How can a small protein grip a surface that mixes exposed strand edges, oily side chains and charges of both signs? That is the problem this site on a DUF3783 domain-containing protein from Candidatus Epulonipiscium sp. poses for a 94-residue minibinder.

Target sequence: MTFQKVDPMNNRPSEDPKVLLIYGYTNGELDSLISFLNMHNHEYILVSSEQTGLTLEELITQKSVQQDPVPIPLQRTIVISGYSQQELHMFLQNLKTLNVHRPIMATVTPTSKKWAFGNLVKELMLEHAQMSKQHPSLKKNN

Starting binder: MSAFLERLRRYLERQIRRAAEAGELSPAEAADAYAAARAVRDYFDDPDYPNEPPPDPFPFIIRERPDSDGVLTITVLFGDDLFQFDIDLDAVAQ

Modelled complex:
Amino acid sequence: MTFQKVDPMNNRPSEDPKVLLIYGYTNGELDSLISFLNMHNHEYILVSSEQTGLTLEELITQKSVQQDPVPIPLQRTIVISGYSQQELHMFLQNLKTLNVHRPIMATVTPTSKKWAFGNLVKELMLEHAQMSKQHPSLKKNN
Amino acid sequence: MSAFLERLRRYLERQIRRAAEAGELSPAEAADAYAAARAVRDYFDDPDYPNEPPPDPFPFIIRERPDSDGVLTITVLFGDDLFQFDIDLDAVAQ
Repeated sequence: MTFQKVDPMNNRPSEDPKVLLIYGYTNGELDSLISFLNMHNHEYILVSSEQTGLTLEELITQKSVQQDPVPIPLQRTIVISGYSQQELHMFLQNLKTLNVHRPIMATVTPTSKKWAFGNLVKELMLEHAQMSKQHPSLKKNN
Repeated sequence: MSAFLERLRRYLERQIRRAAEAGELSPAEAADAYAAARAVRDYFDDPDYPNEPPPDPFPFIIRERPDSDGVLTITVLFGDDLFQFDIDLDAVAQ
């Protein structure tokens, strides 16, 4: 299936822990986000700049691992683990009422869970920049 | 707006049309899906993301990191509906 409307009643459980990885929000914006997450009973982990070398799996399972950080800019990011389609739908519906800058958003998948958090963020930022600038390179010149 | 992003929009709209012709979407759902496809194009066309406040209505776009096949999975909330697209980036480029 290359396109579908997601079933808002699909509550199939995930094998991954249900938790949000939050990065890049600061000060009053972070306070607003945390108040919202607490109001809606969402579990979250605040990823620090010193933890960007940990994989998504290490973060969502809260392993004590020593890794050099991956240097990335301060980029607002929410990585979503363990939500059913129904839970994701409800989360996003509620999130659109909160006045914070849009994060980069991604999910934990069997592939992405093995990536260091900072490498995932870099790849998402690179992908966006490439998409926004890409042209058919067929034209003109030379 | 790049020619690639217009090809992306048309690619997404073809997928929606196939689903609608298969009876998988009501006319209202199809209209919302077409709007979601434009929101995906506009999301990628924004060079200042995430430095700008979200526009209203605020689409949420979730990107999945699939296994290595050149497929990008995008989930978008538009209005009250959540839509998912599997995008073959090589097909879009042609």

All structures and outcomes here are computed predictions, not measurements. Replacements are always in the binder, and target residues are marked as such. Each design is made from the incumbent, the best so far, and its replacements carry forward only if it ranks higher.

## Design 1

Is binding preserved with leucine 25 to isoleucine and arginine 65 to lysine?

Result: Yes, predicted binding is essentially preserved. Ile25, an isomer of leucine, still rests against target Phe3. Lys65 gives up packing on target Trp115 but keeps the positive charge, pairing with target Glu123 and Glu127.

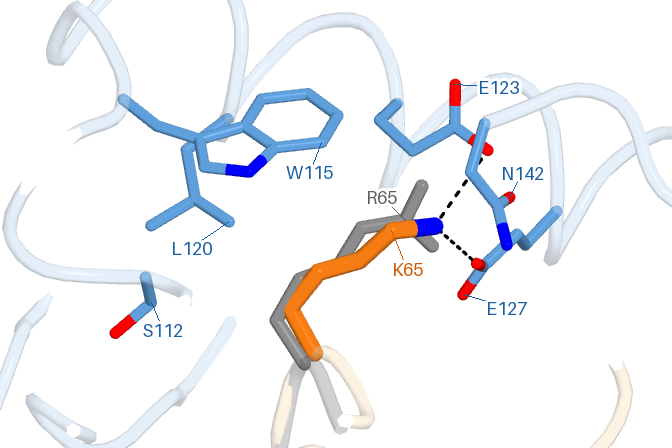
Arginine 65 (gray) to lysine (orange), with target residues including Trp115, Glu123 and Glu127 in blue. Throughout, dashed lines are the polar contacts of just the one model drawn; the text follows the consensus of the predictions, so the two can differ.

## Design 2

Would dropping the variant with alanine 3 to leucine and phenylalanine 44 to tyrosine mean missing a better binder?

Result: No, it is predicted to bind about the same. Leu3 only grazes target Gln134. In the second helix, Tyr44 keeps the ring's packing against target His128 and Met131 and adds hydrogen bonds to target Glu127 and Ser132, without evident benefit.

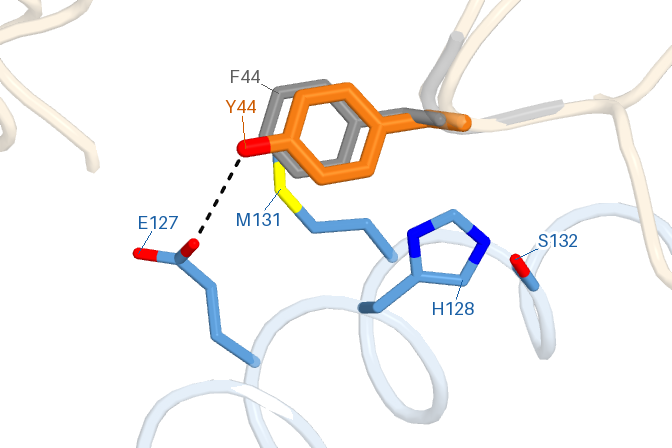
Phenylalanine 44 to tyrosine, with target Glu127, His128, Met131 and Ser132.

## Design 3

Is binding enhanced by arginine 63 to glutamate and phenylalanine 85 to asparagine?

Result: No, predicted binding is diminished. In the first strand, Arg63 forms a salt bridge with target Glu127, whereas Glu63 puts like charges together. Asn85 still meets target Phe3, but binder Gln15, Ala19 and Leu25 lose that ring. Repulsion, a looser pocket or both could be responsible.

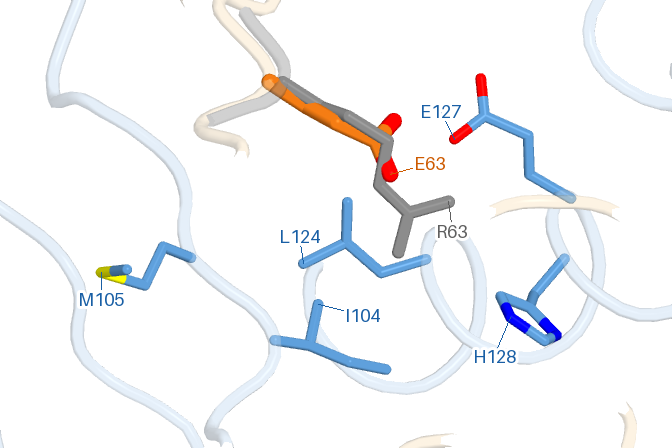
Arginine 63 to glutamate, with target Met105, Leu124 and Glu127.

## Design 4

Does the variant with tyrosine 49 to aspartate and phenylalanine 83 to threonine bind more tightly than the incumbent?

Result: No, modelled binding is essentially unchanged. Asp49 surrenders the tyrosine's contacts with target Arg102, Pro103, Ile104 and His128, while Thr83 keeps target Phe3 but loses Lys5. New contacts between the binder's amino terminus and target Met131 may compensate.

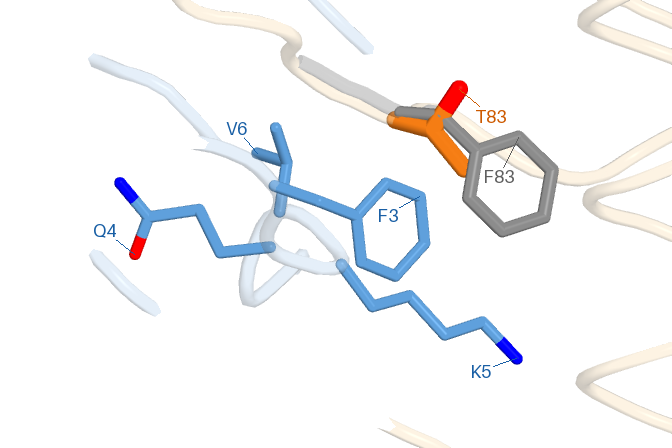
Phenylalanine 83 to threonine, with target Phe3 through Val6.

## Design 5

Is binding preserved with phenylalanine 83 to valine and phenylalanine 85 to leucine?

Result: No, predicted binding is reduced. Both third-strand rings lie against target Phe3 in the incumbent. Leu85 holds that contact, but Val83 does not, and binder Glu29 loses its salt bridge to target Lys5. Two smaller side chains probably support this target segment less well.

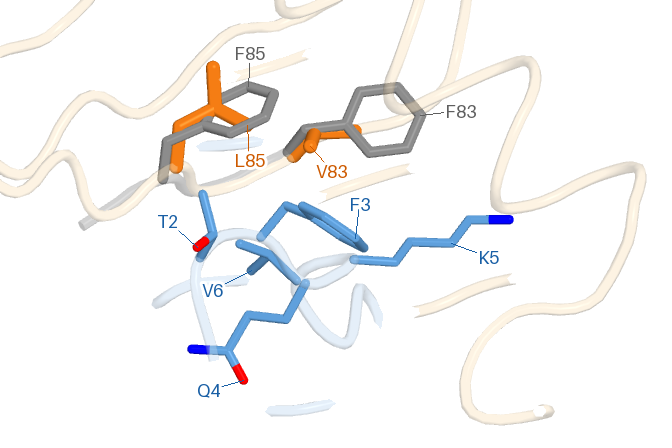
Phenylalanine 83 to valine and phenylalanine 85 to leucine, with target Thr2 through Val6.

## Design 6

Would leaving out proline 50 to phenylalanine with isoleucine 62 to valine mean missing a better binder?

Result: Yes, it is predicted to bind better and becomes the incumbent. Pro50 touches target Gln75 and Arg102; the larger Phe50 reaches target Pro103, Ile104 and His128, taking over the last from binder Tyr49. Val62 loses target Leu88 but keeps its other packing. Burial of the new ring is a plausible cause, though neither replacement is tested alone.

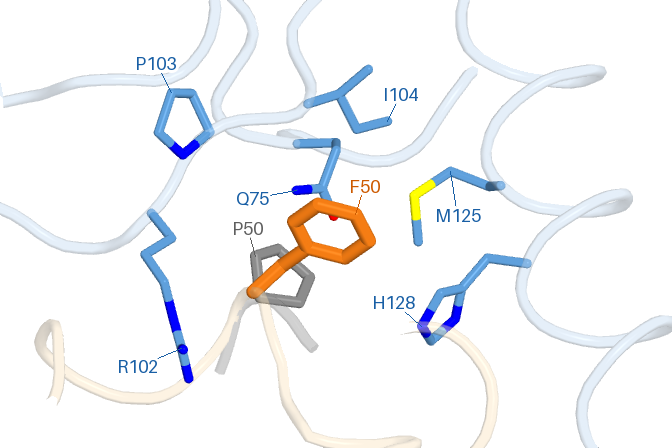
Proline 50 to phenylalanine, with target Gln75, Arg102, Pro103, Ile104 and His128.

## Design 7

Is binding enhanced by leucine 77 to isoleucine and aspartate 80 to alanine?

Result: No, computed binding is essentially unaltered. Ile77 stays against target Leu92 and Gln93 and adds Lys96. Ala80 loses a hydrogen bond to target Gln93 but keeps one to target His89, which needs only the binder's backbone.

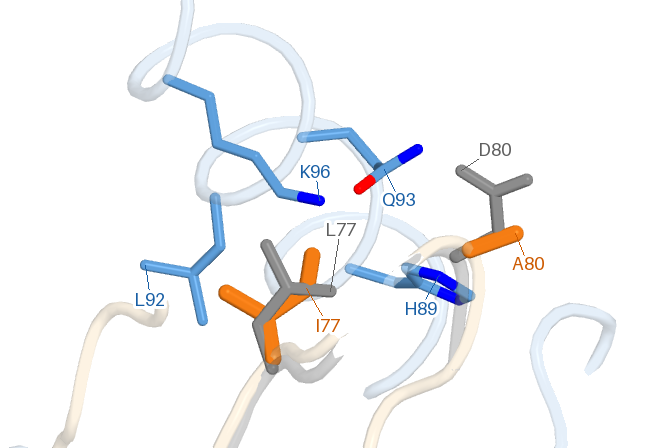
Leucine 77 to isoleucine and aspartate 80 to alanine, with target His89, Leu92, Gln93 and Lys96.

## Design 8

Do phenylalanine 4 to asparagine and leucine 82 to valine give tighter binding than the incumbent?

Result: No; predicted binding is far weaker. In the first helix, Phe4 nestles against target Met131, Gln134 and His135, whereas small, polar Asn4 meets only target Lys133. Val82 retains the leucine's contacts with target Val6 and His89. That points toward the lost ring, although valine's shorter reach may also matter.

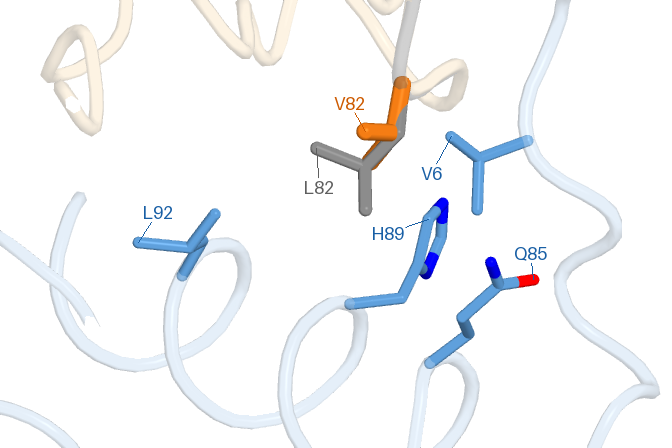
Leucine 82 to valine, with target Val6, Gln85, His89 and Leu92.

## Design 9

Is binding preserved with proline 54 to glutamate and phenylalanine 83 to proline?

Result: No, predicted binding is greatly reduced, and the binder cannot be placed reliably. In the incumbent, Pro54 touches target Val100, and Phe83 touches target Phe3 and Lys5. Proline lacks a backbone amide hydrogen and could distort the third strand, but there are no trustworthy new contacts to confirm this.

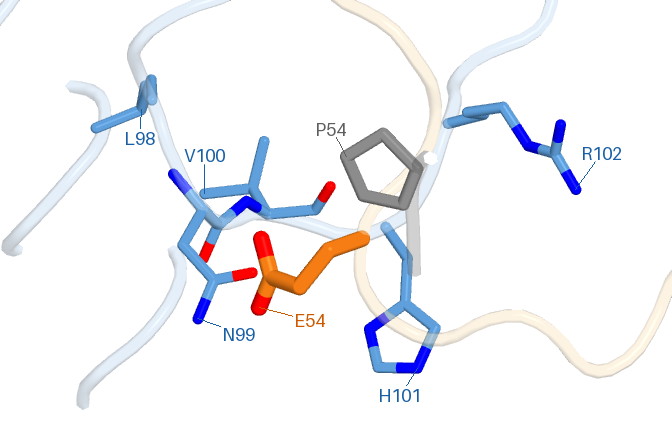
Proline 54 to glutamate, laid onto the incumbent's pose, with target Leu98 through Arg102.

## Design 10

Would dropping arginine 63 to glutamine with aspartate 81 to asparagine mean missing a better binder?

Result: Yes, it is expected to bind better and becomes the incumbent. Gln63 keeps backbone pairing with target Met105 and packing on Leu124, trading the salt bridge to target Glu127 for a hydrogen bond. Asn81 gives up a salt bridge to target Lys5. The contacts do not explain the gain; perhaps neutral amides cost less to remove from water.

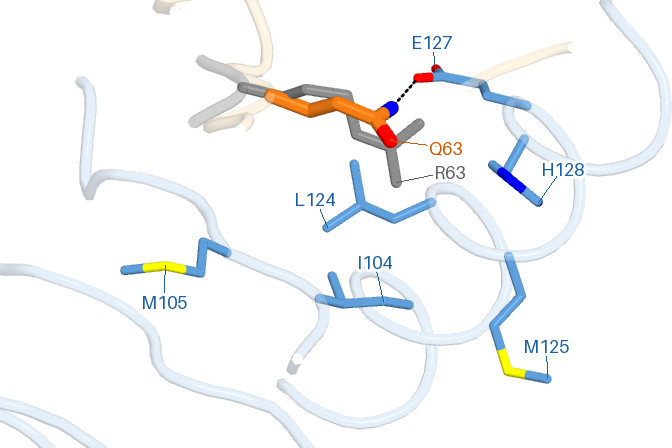
Arginine 63 to glutamine, with target Met105, Leu124 and Glu127.

## Design 11

Is binding enhanced by arginine 65 to glycine and phenylalanine 85 to isoleucine?

Result: No, modelled binding is diminished. Gly65 loses packing on target Trp115 and Leu120 and the salt bridge to target Glu127, and may loosen its loop. Ile85 still touches target Phe3, but binder Ala19 and Leu25 no longer do, echoing design 3.

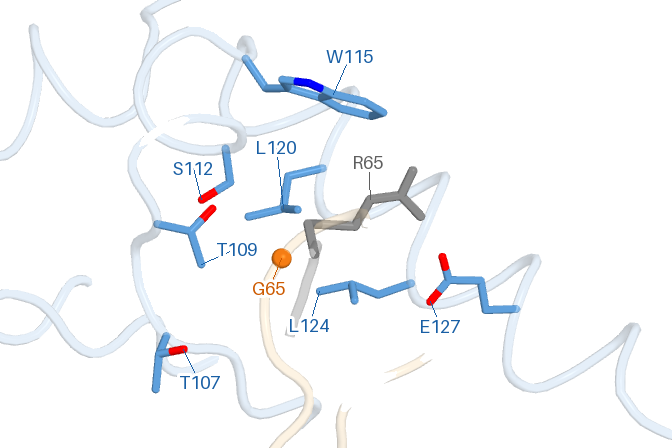
Arginine 65 to glycine, with target Trp115, Leu120 and Glu127.

## Design 12

Does the variant with leucine 82 to tyrosine and aspartate 88 to glutamine bind more tightly than the incumbent?

Result: No; predicted binding is weaker. Tyr82 keeps its backbone pairing with target Val6 but exchanges target His89 for Leu92, while Gln88 loses the aspartate's contact with target Met1. The bulkier ring may fit poorly beside the target helix, though either replacement could contribute.

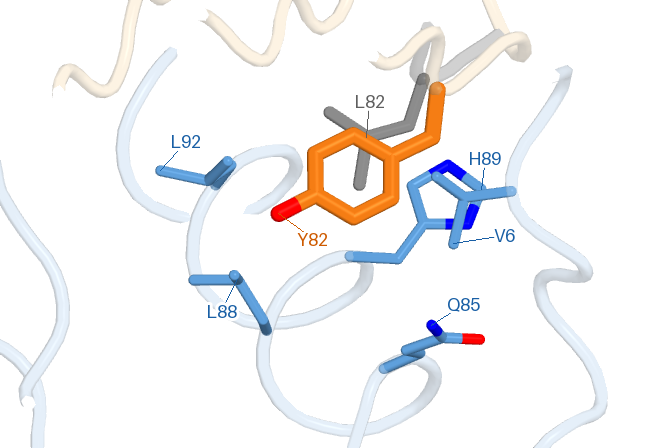
Leucine 82 to tyrosine, with target Val6, Leu88, His89 and Leu92.

## Design 13

Is binding preserved with aspartate 46 to alanine and leucine 77 to methionine?

Result: Yes, computed binding is essentially preserved. Position 46 bonds to target His128 through its backbone, which alanine also supplies. Flexible Met77 covers target Leu92, Gln93 and Lys96 as leucine does, and also reaches target His89.

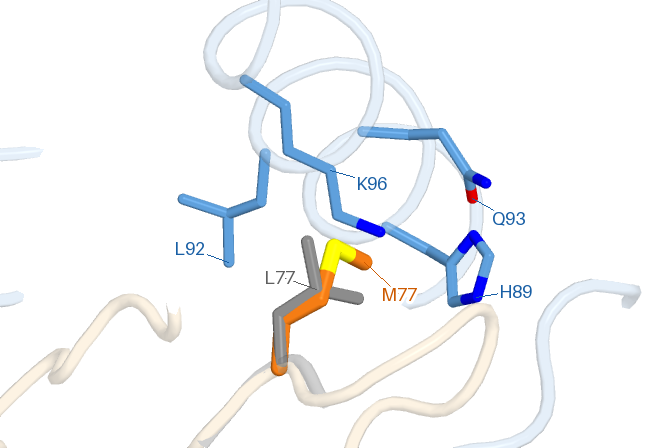
Leucine 77 to methionine, with target His89, Leu92, Gln93 and Lys96.

## Design 14

Would omitting asparagine 51 to threonine with asparagine 81 to lysine mean missing a better binder?

Result: No, it is predicted to bind about the same. Thr51 turns a glancing contact with target His101 into a backbone hydrogen bond. Asn81 only brushes target Lys5 and His89, and Lys81 only the latter, so little seems at stake.

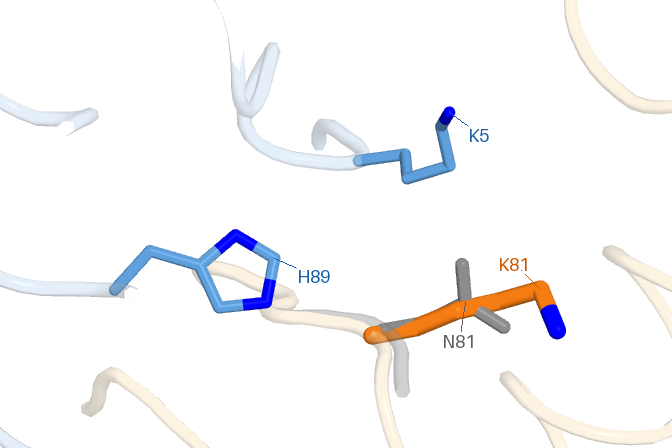
Asparagine 81 to lysine, with target Lys5 and His89.

## Design 15

Is binding enhanced by phenylalanine 60 to glutamine and leucine 77 to asparagine?

Result: Yes, predicted binding is enhanced, making this the incumbent. Gln60 loses target Leu95 but still lies against target Leu92 and Met105, adding a hydrogen bond to that leucine's backbone. In the second strand, Asn77 keeps target Leu92 and trades its other packing for hydrogen bonds to target His89 and Gln93. Binder Glu52 and Gln63 also gain backbone pairing with the target. Together, the amides appear to suit this partly polar helix face.

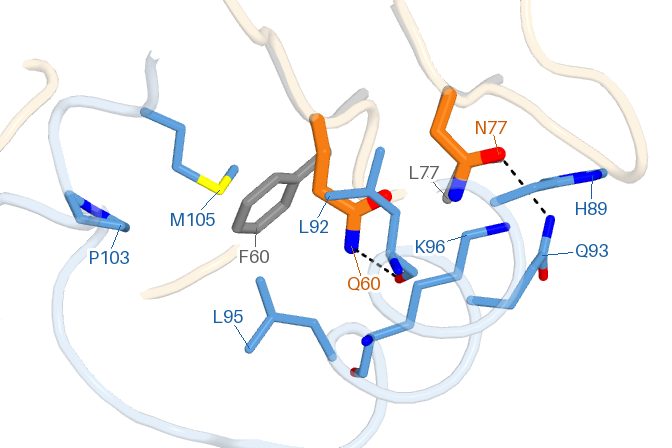
Leucine 77 to asparagine and phenylalanine 60 to glutamine, with target His89, Leu92, Gln93 and Met105.

## Design 16

Do glutamine 84 to phenylalanine and alanine 93 to histidine give tighter binding than the incumbent?

Result: No, modelled binding is essentially unchanged. Phe84 swaps a side-chain hydrogen bond to target Gln4 for packing, with backbone pairing intact. His93 similarly trades bonds to target Ser137 for contact with target His135 and Pro136. The exchanges seem to balance.

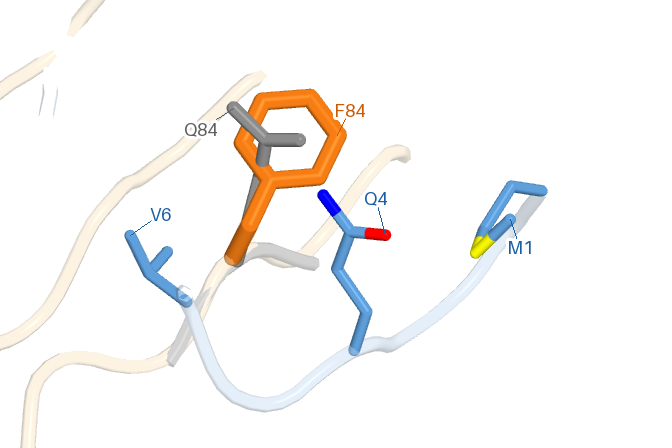
Glutamine 84 to phenylalanine, with target Met1, Gln4 and Val6.

## Design 17

Is binding preserved with asparagine 51 to glycine and arginine 65 to threonine?

Result: Yes, predicted binding is essentially preserved. Gly51 loses a backbone hydrogen bond to target His101. Thr65 forfeits salt bridges to target Glu123 and Glu127 but sits against target Glu123 and Leu124, suggesting that charge is dispensable here.

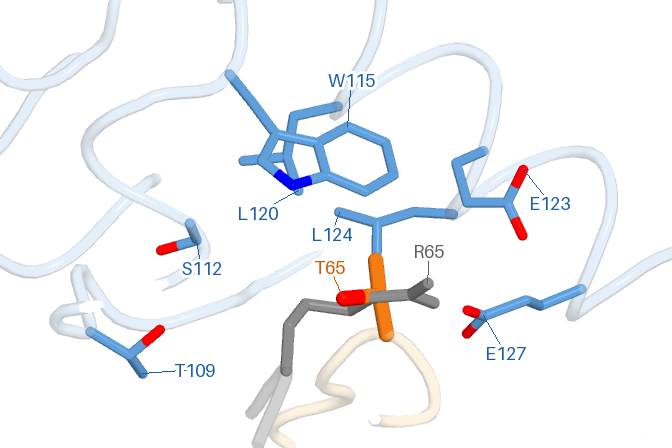
Arginine 65 to threonine, with target Glu123, Leu124 and Glu127.

## Design 18

Would dropping phenylalanine 58 to tyrosine with isoleucine 61 to valine mean missing a better binder?

Result: No, it is expected to bind about the same. Tyr58 keeps a ring against target Arg102 while losing target Lys96. Val61, like the isoleucine, merely skims target Met105.

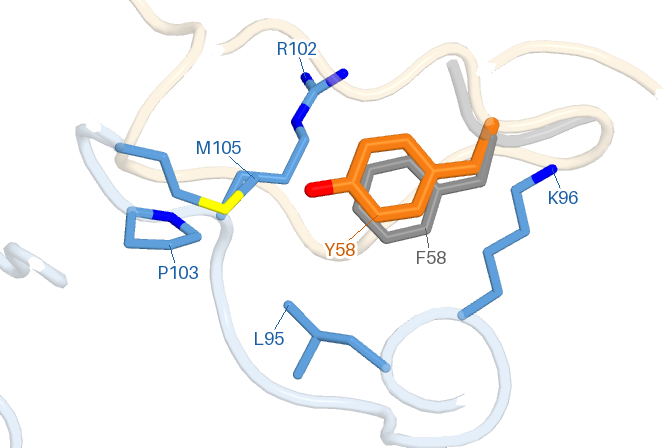
Phenylalanine 58 to tyrosine, with target Lys96, Arg102 and Met105.

## What does this target want?

Design 15 is the best overall, predicted to bind far better than the start. It carries proline 50 to phenylalanine, phenylalanine 60 to glutamine, isoleucine 62 to valine, arginine 63 to glutamine, leucine 77 to asparagine and aspartate 81 to asparagine.

Final binder: MSAFLERLRRYLERQIRRAAEAGELSPAEAADAYAAARAVRDYFDDPDYFNEPPPDPFPQIVQERPDSDGVLTITVNFGDNLFQFDIDLDAVAQ

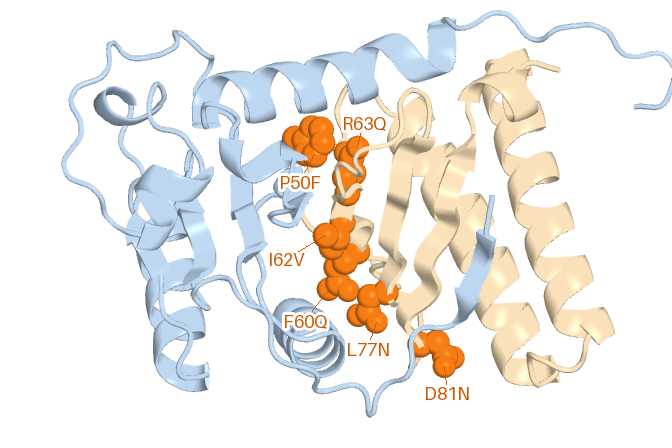
The final complex, with the target pale blue, the binder pale orange and side chains that differ from the start as orange spheres.

The predictions favor a binder that pairs backbones at two sites: positions 82, 84 and 86 with target Val6, Gln4 and Thr2, and position 63 with target Met105 and Thr107. Around these, they favor phenylalanine at 4 against target Met131, at 50 against target Ile104 and His128, and at 85 against target Phe3, with valine at 62 and leucine at 82. Neutral amides suit 60 and 77, beside target Leu92, and 63, beside target Glu127. Positions 51, 65 and 81 accept varied side chains.

Because replacements come in pairs, individual preferences remain inferences. The predictions argue against an acid at 63, glycine at 65, valine or tyrosine at 82, proline at 83 together with glutamate at 54, and removing the ring at 4 or 85.